The target is a TIR domain-containing protein from Clostridium.

Target sequence: MKTYNIFISHAWDYNSDYYRLVEKLKNEPYFYFKNYSVPEHDALKTKTDKELEEALYRQIAPVSAVLIIAGMYYNHRKWIQKEIEIAQFYNKPIIVIKPWGAERLPSELNNFVQVNWQINSIVNAIKTYS

Starting antibody Fv, numbered sequentially along each chain: VH: EVQLVQSGPELKKPGASVKVSCKASGYNFATHGINWVRQAPGQGLEWMGWISGLTGVPTYADDFKGRFVFSLDTSVSTAYLQISSLKAEDTAVYYCERGGRGSNWGQGTLVTVSS VL: DIQVTQSPSSLSASVGDRVTITCITSTDAGDRLNWYQQKPGKVPKLLISGANILQPGVPSRFSGSGSGTDFTLTISSLQPEDVATYYCLQLGPFPFTFGQGTKVEIK

Predicted starting complex, target first:
Amino acid sequence: MKTYNIFISHAWDYNSDYYRLVEKLKNEPYFYFKNYSVPEHDALKTKTDKELEEALYRQIAPVSAVLIIAGMYYNHRKWIQKEIEIAQFYNKPIIVIKPWGAERLPSELNNFVQVNWQINSIVNAIKTYS
Amino acid sequence: EVQLVQSGPELKKPGASVKVSCKASGYNFATHGINWVRQAPGQGLEWMGWISGLTGVPTYADDFKGRFVFSLDTSVSTAYLQISSLKAEDTAVYYCERGGRGSNWGQGTLVTVSS
Amino acid sequence: DIQVTQSPSSLSASVGDRVTITCITSTDAGDRLNWYQQKPGKVPKLLISGANILQPGVPSRFSGSGSGTDFTLTISSLQPEDVATYYCLQLGPFPFTFGQGTKVEIK
């Protein structure tokens, strides 16, 4: 039985797309994961950008894969780019989850591995690239 | 096949500058960062820092802040290392490396600094 | 400032011997430690990533173990082509730091 250590893009704004993905992963039978995106108790309150960035290093360093929610990118470009940079720094697999519906994929993300908002595709990519 | 091809050897005098290139092929340049590693003659490996292929933002180890500059030209999938105010102790082989599965190294560029 | 100490600094062993190289970090690196081989006149080659993940094309006589601060590279049966200098690289806390290297020779 393998447990996958996963970072999910959140840009420190844990919105409905983030929670929807977490729930899809939790509900997938025979798929076991740890969510390293969970903030430290004090991380969000009065933290500086430097302190938040340092927290991302700690969150991403131990994971087996990084999931990027592309639908969040344009509204959170700064922080999602930082999450991608840190994933690149640690040589982590990066899996982009395409925007749902008619939303366009941000062009900066075109060259990463991409999957649809389908739980089977997401889990298969995690298993393949981890 | 991923390849990193570096520019040829350089012979410089103290105080000059040098720019080493590292041309990447066989993958999308934006998806990975490039590490720079130094090896002085007869010595071990020394991690200098890295640069993001997505953003072009460099990060340096403390001993390499200042005279060492990493940059990219994404239009030709090439990373650069520039060293200014060269000193004799800068004599070394400089490697570029793309991490990840299997790791890929450039062939190295010998920079010799002598009076 | 992170210290990474390899031991021994050099060794000489016979073909078929079991060889063990250790790498001790001054700071907890988790499992984020790589092992590299550099043969004379060649570029470094990644052997082991993540403390114990053997890279494609690397002979199975190579293995890695450890976590935290203490790591080991083992060559179960030394072969003539294994003459090289071996380096560990800690990839936990910044900055990434190489060990000083271990030179392996045949008696």

All structures and binding effects here were computed from modelled interfaces, and none was measured.

## Design 1

L:R32E reversed the charge of a CDR-L1 arginine that lay against target A61 (H: and L: mark the antibody's heavy and light chains; target residues have no prefix). The variant was predicted to bind far worse than its parent, the starting Fv. It could not be placed reliably on the target, perhaps because arginine's long side chain offered packing that glutamate could not.

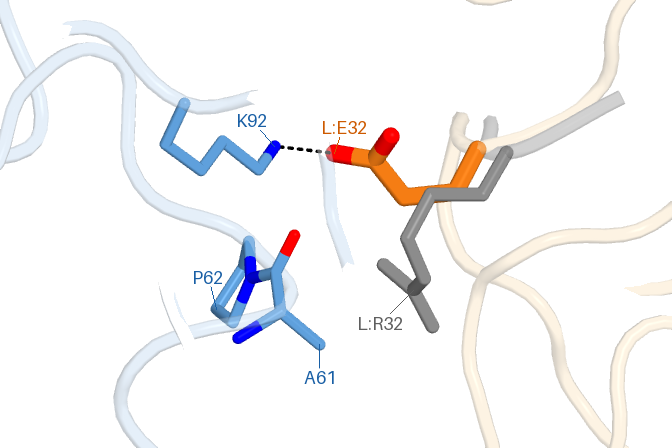
L:R32E near A61, P62 and K92, with the old side chain gray, the new one orange and target residues blue. Throughout, dashed lines are the polar contacts of just the one model drawn; some don't hold up in repeat predictions, and the text doesn't count them.

## Design 2

H:T31S + H:S52E + H:V57Y altered CDR-H1 and CDR-H2. H:T31 had touched N111 and F112, with its backbone hydrogen-bonded to Q88; H:S52 had bonded to Q88 and rested against E85, which H:V57 grazed. Predicted binding went sharply down, and the pose became uncertain. A carboxylate beside E85 was a plausible culprit, though this design could not separate the mutations.

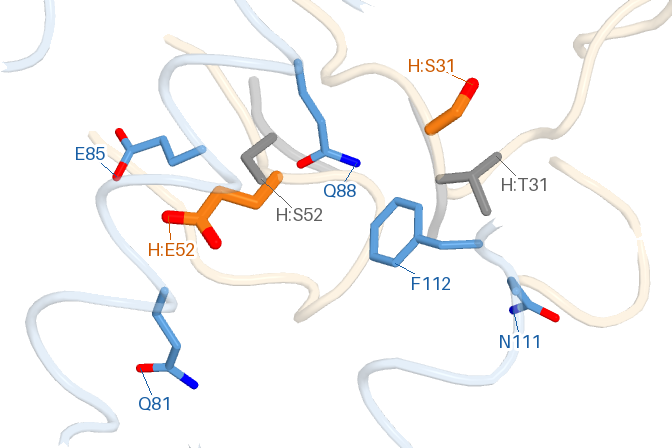
H:S52E and H:T31S with Q81, E85, Q88, N111 and F112.

## Design 3

H:T55S removed a methyl group from the CDR-H2 threonine that contacted helical Q81 and E85 and hydrogen-bonded to the latter. Here, modelled binding got much worse, with no dependable pose. Serine retained the hydroxyl, suggesting that the lost nonpolar surface mattered.

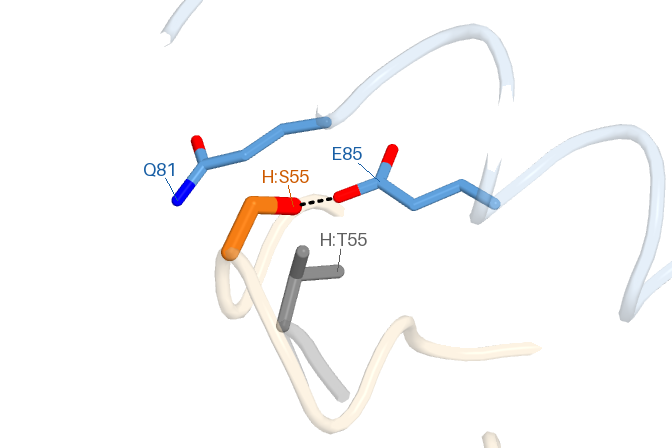
H:T55S beside Q81 and E85.

## Design 4

H:T55N offered an amide in place of the same threonine against Q81 and E85. This hurt predicted binding badly and left the placement unresolved. As with serine, the ability to donate a hydrogen bond was apparently not enough.

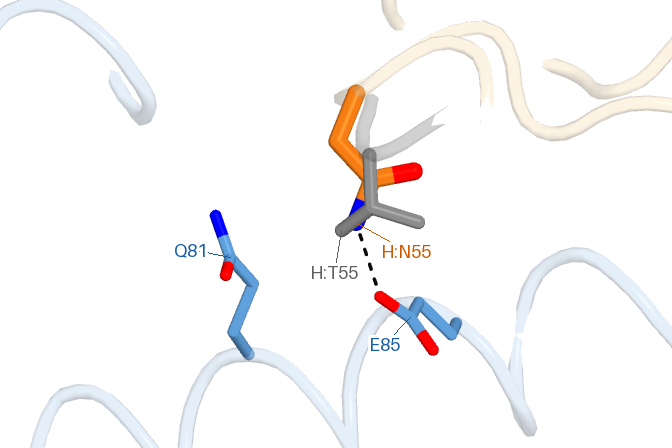
H:T55N beside Q81 and E85.

## Design 5

H:G53I put a branched side chain on a CDR-H2 glycine that only brushed Q88. Engagement with the target was predicted to fall steeply, and no trustworthy pose emerged. So slight a contact did not explain this; the loop may have needed glycine's backbone freedom.

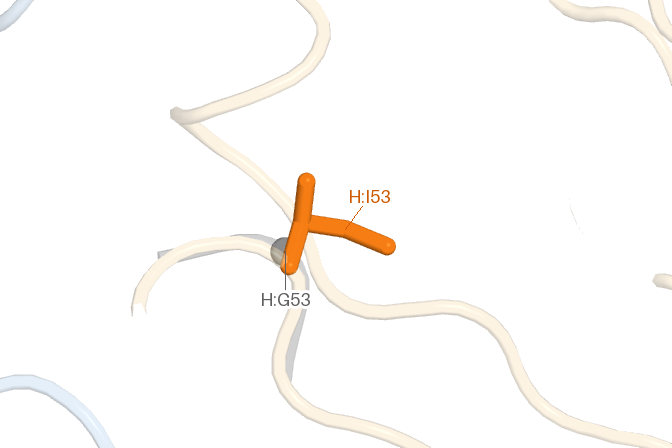
H:G53I laid onto the parent's pose, with no target residue near enough to draw.

## Design 6

H:S52R + H:G53D + H:L54W rewrote a stretch of CDR-H2 in which the serine met E85 and Q88, the glycine skimmed Q88 and the leucine lay on I84. According to the prediction, the variant bound far worse than the parent. Its pose was unreliable. Arginine could in principle pair with E85, but enlarging all these residues together may have overcrowded the loop.

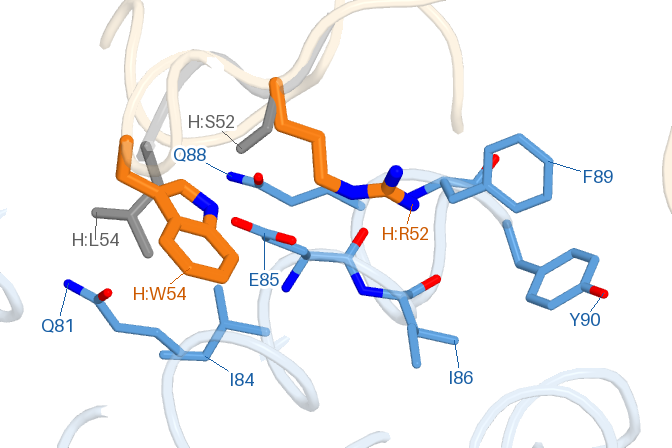
H:L54W and H:S52R laid onto the parent's pose, near I84, E85, Q88 and F89.

## Design 7

H:L54V + H:G99E + L:G92S shortened the leucine on I84, charged a CDR-H3 glycine marginally touching N91, and replaced a CDR-L3 glycine whose backbone bonded to Y90. The computed effect on binding was strongly downward. With no credible complex to inspect, the loss could not be assigned to any one mutation.

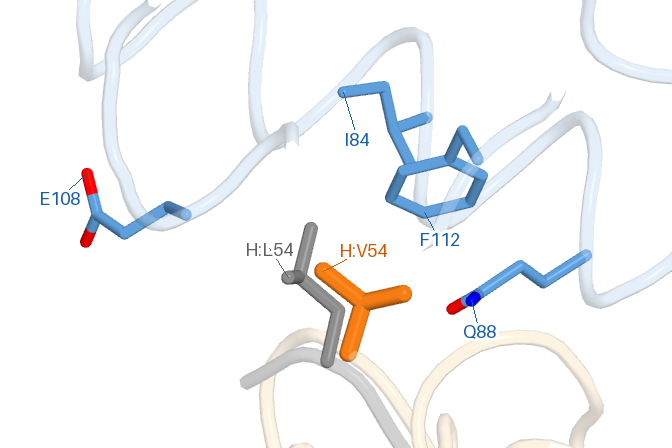
H:L54V laid onto the parent's pose, near I84, Q88, E108 and F112.

## Design 8

H:N28S + H:G53I + H:L54G changed the CDR-H1 asparagine hydrogen-bonded to N111, the glycine by Q88 and the leucine on I84. For this combination, predicted binding became much weaker and the pose doubtful. H:G53I had done as much alone, so the other mutations could not be judged.

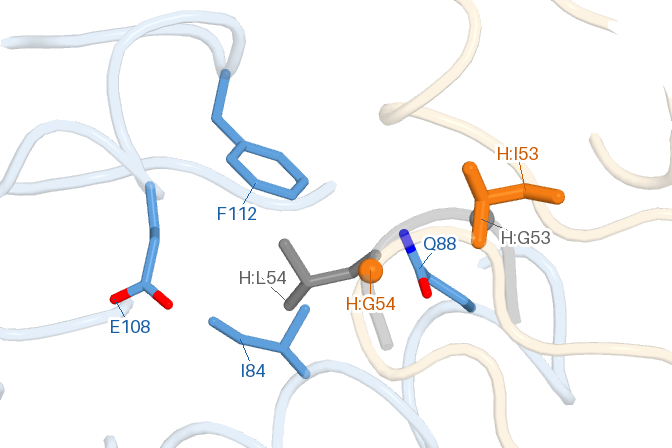
H:L54G and H:G53I laid onto the parent's pose, near I84, Q88, E108 and F112.

## Design 9

H:L54Q exchanged the leucine on I84 for a polar residue of similar size. It severely harmed modelled binding, leaving no convincing placement. An amide probably suited this hydrophobic spot poorly.

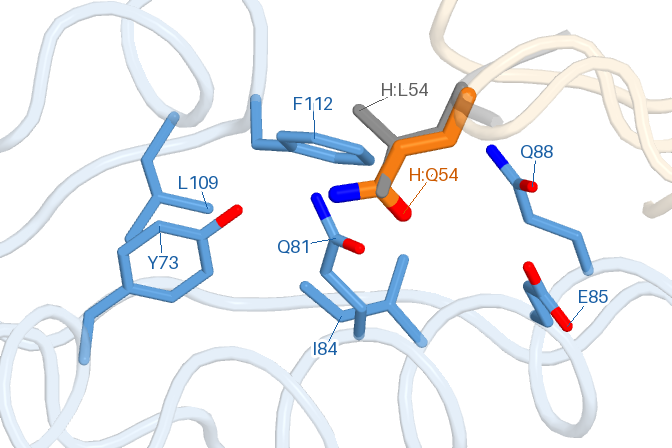
H:L54Q laid onto the parent's pose, near Y73, I84, L109 and F112.

## Design 10

H:V57T + H:G99V + L:R32K changed residues lightly touching E85 and N91, respectively, and the arginine on A61. The variant's predicted hold on the target weakened, though less drastically than in the preceding designs. The pose was again uncertain. Lysine preserved the charge and much of the reach, but its contribution was not isolated.

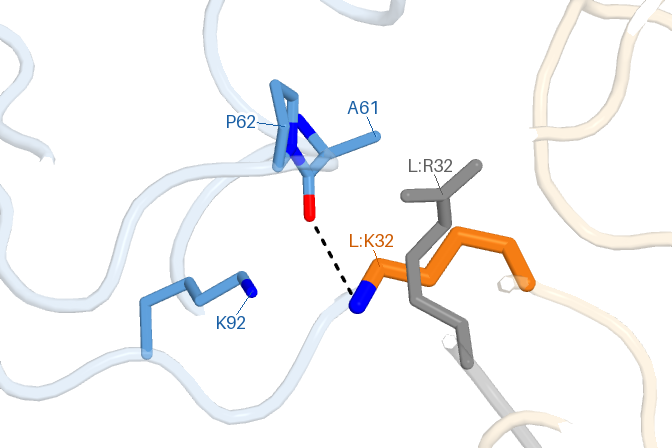
L:R32K near A61, P62 and K92.

## Design 11

L:F96L replaced the CDR-L3 phenylalanine lying against the aromatic pair F89 and Y90. The variant was predicted to bind better than the starting Fv and became the parent. Leucine kept the F89 contact and gave up Y90, while H:A30 gained contact with N111. A smaller hydrophobic residue may have let the Fv settle more comfortably.

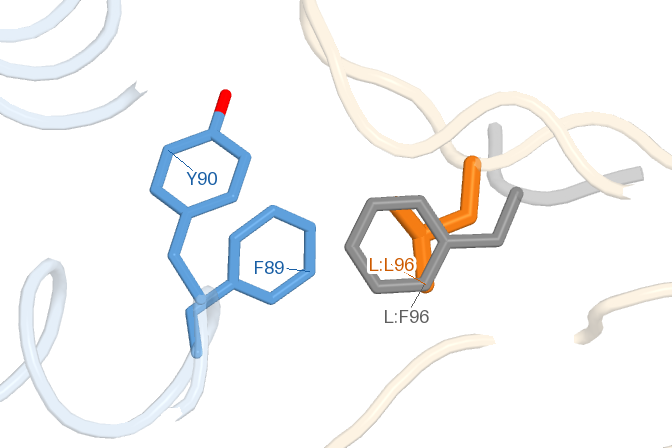
L:F96L beside F89 and Y90.

## Design 12

H:S52D + H:G53K + L:G92L replaced the serine bonded to Q88, the glycine beside it, and the glycine whose backbone bonded to Y90. Predicted binding dropped far below the new parent's, with no reliable pose. An acid near E85 and the loss of H:G53 were both suspects, neither isolated here.

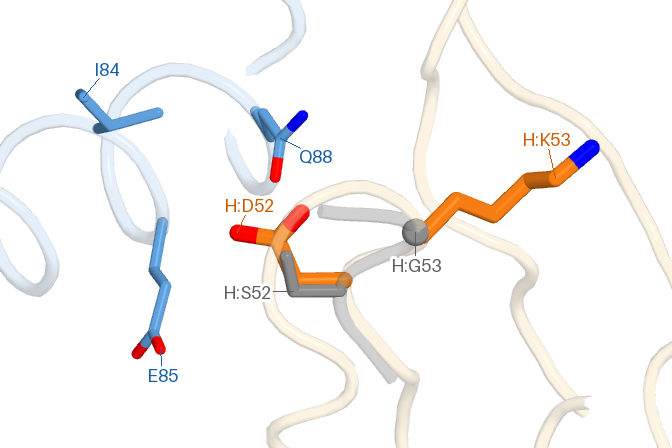
H:S52D and H:G53K laid onto the parent's pose, near I84, E85 and Q88.

## Design 13

H:T31S, now alone, trimmed the threonine that touched N111 and F112 and bonded to Q88 through its backbone. In this case, modelled binding stayed about where it was, and the parent was retained. Serine preserved the Q88 bond and F112 contact but lost N111, suggesting the methyl group contributed little.

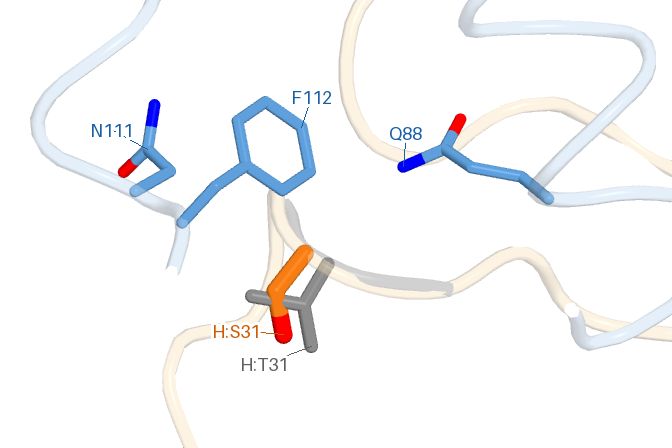
H:T31S with Q88, N111 and F112.

## Design 14

L:R32N put a short, neutral amide in place of the arginine on A61. It did great damage to predicted binding, and the pose was unresolved. With glutamate also disfavored, arginine's length, its charge or both seemed important.

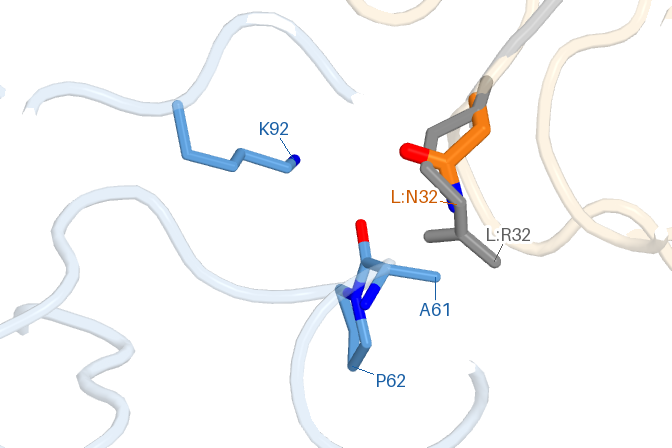
L:R32N near A61, P62 and K92.

## Design 15

H:S52E, by itself, replaced the serine hydrogen-bonded to Q88. Computed engagement fell steeply, without a dependable pose. Crowding and repulsion from nearby E85 were likely causes, and this mutation could have accounted for design 2.

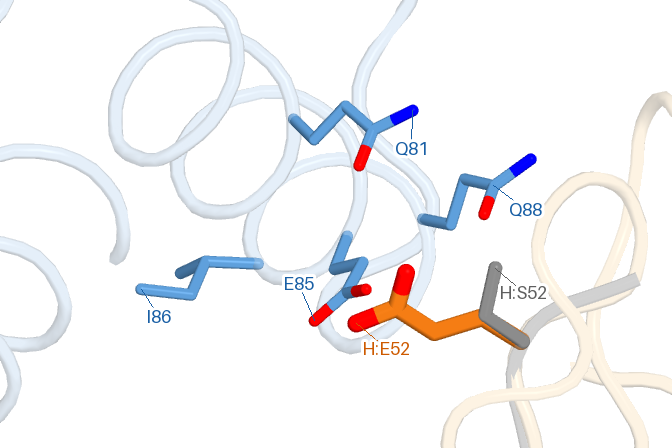
H:S52E laid onto the parent's pose, near Q81, E85, I86 and Q88.

## Design 16

L:G92I + L:F94H + L:L96I reworked CDR-L3, where the glycine's backbone had bonded to Y90 and the other two residues lay on F89. According to the prediction, this variant bound better than the parent, which it replaced.

L:H94 now rested against and hydrogen-bonded to E54, L:I96 stayed on F89, and L:I92 grazed A61 and Y90. L:L91 picked up F89 and a backbone bond to Y90. Meanwhile H:N28 and H:T31 lost their packing in the N111 and F112 region, and L:R32 came near the like-charged K92. The new polar contact and repacked loop plausibly outweighed these costs, though no single mutation could be credited.

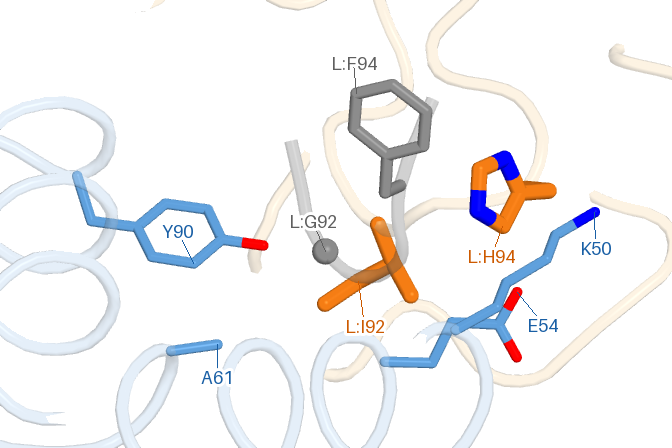
L:F94H and L:G92I near K50, E54, A61 and Y90, with the parent laid onto the new pose.

## Design 17

H:T55Y + H:V57S changed the threonine on Q81 and E85 and the valine, which by now also lay against E85. Predicted binding moved upward, and both mutations were kept.

H:Y55 spread across Q81, I84, E85 and E108 and hydrogen-bonded to Y73, while H:S57 supplied a hydrogen bond to E85 in place of the threonine's. Tyrosine offered the nonpolar surface that serine and asparagine had lacked at H:55, which may explain the gain, although the pair was only tested together.

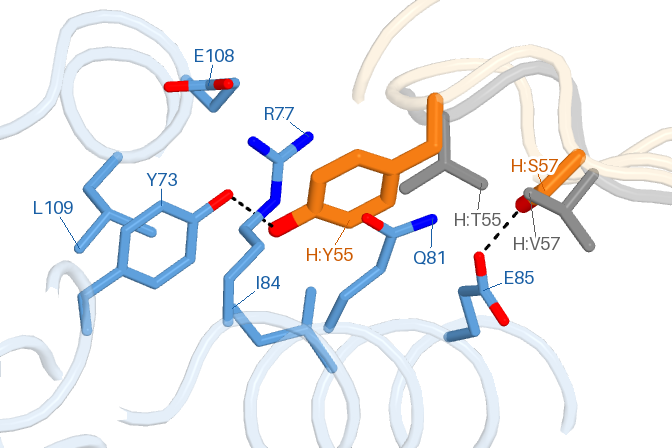
H:T55Y and H:V57S with Y73, Q81, I84, E85 and E108.

## What the predictions favored

Design 17 was the best overall, with a confidently modelled interface and far better predicted binding than the start. It carried H:T55Y + H:V57S + L:G92I + L:F94H + L:F96I.

Final sequence: VH: EVQLVQSGPELKKPGASVKVSCKASGYNFATHGINWVRQAPGQGLEWMGWISGLYGSPTYADDFKGRFVFSLDTSVSTAYLQISSLKAEDTAVYYCERGGRGSNWGQGTLVTVSS VL: DIQVTQSPSSLSASVGDRVTITCITSTDAGDRLNWYQQKPGKVPKLLISGANILQPGVPSRFSGSGSGTDFTLTISSLQPEDVATYYCLQLIPHPITFGQGTKVEIK

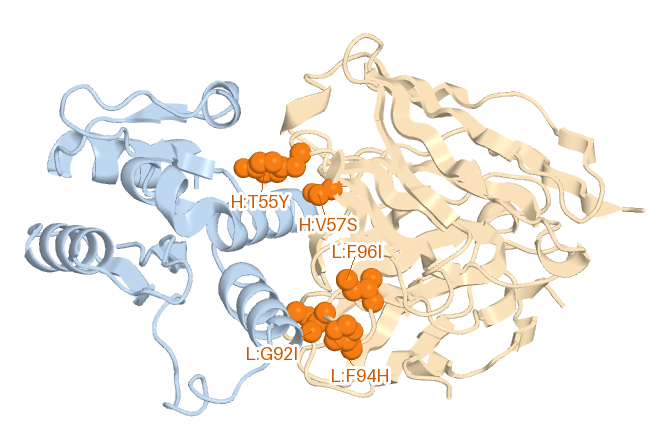
The final complex, with the target pale blue, the antibody pale orange and side chains that differ from the start as orange spheres.

The predictions favored hydrophobic enclosure of F89, by H:W47, H:W50, L:L91 and an aliphatic residue at L:96. Neighboring Q88 took hydrogen bonds from the H:A30 and H:T31 backbones and from the small H:S52. In CDR-H2, the preferred arrangement was glycine at H:53, leucine at H:54 (now against E108 and F112), tyrosine at H:55 reaching Y73, and serine at H:57 bonding to E85.

On the light chain, the models favored arginine at L:32 against A61 and Y90, despite nearby K92, and a histidine at L:94 bonding to E54. L:I92 and L:P93 covered R58 and Y57, with L:T27 and the L:D28 backbone also bonding to R58.

The predictions argued against an acid at H:52, bulk at H:53, a polar replacement for H:L54, serine or asparagine at H:55, and shorter acidic or neutral residues at L:32.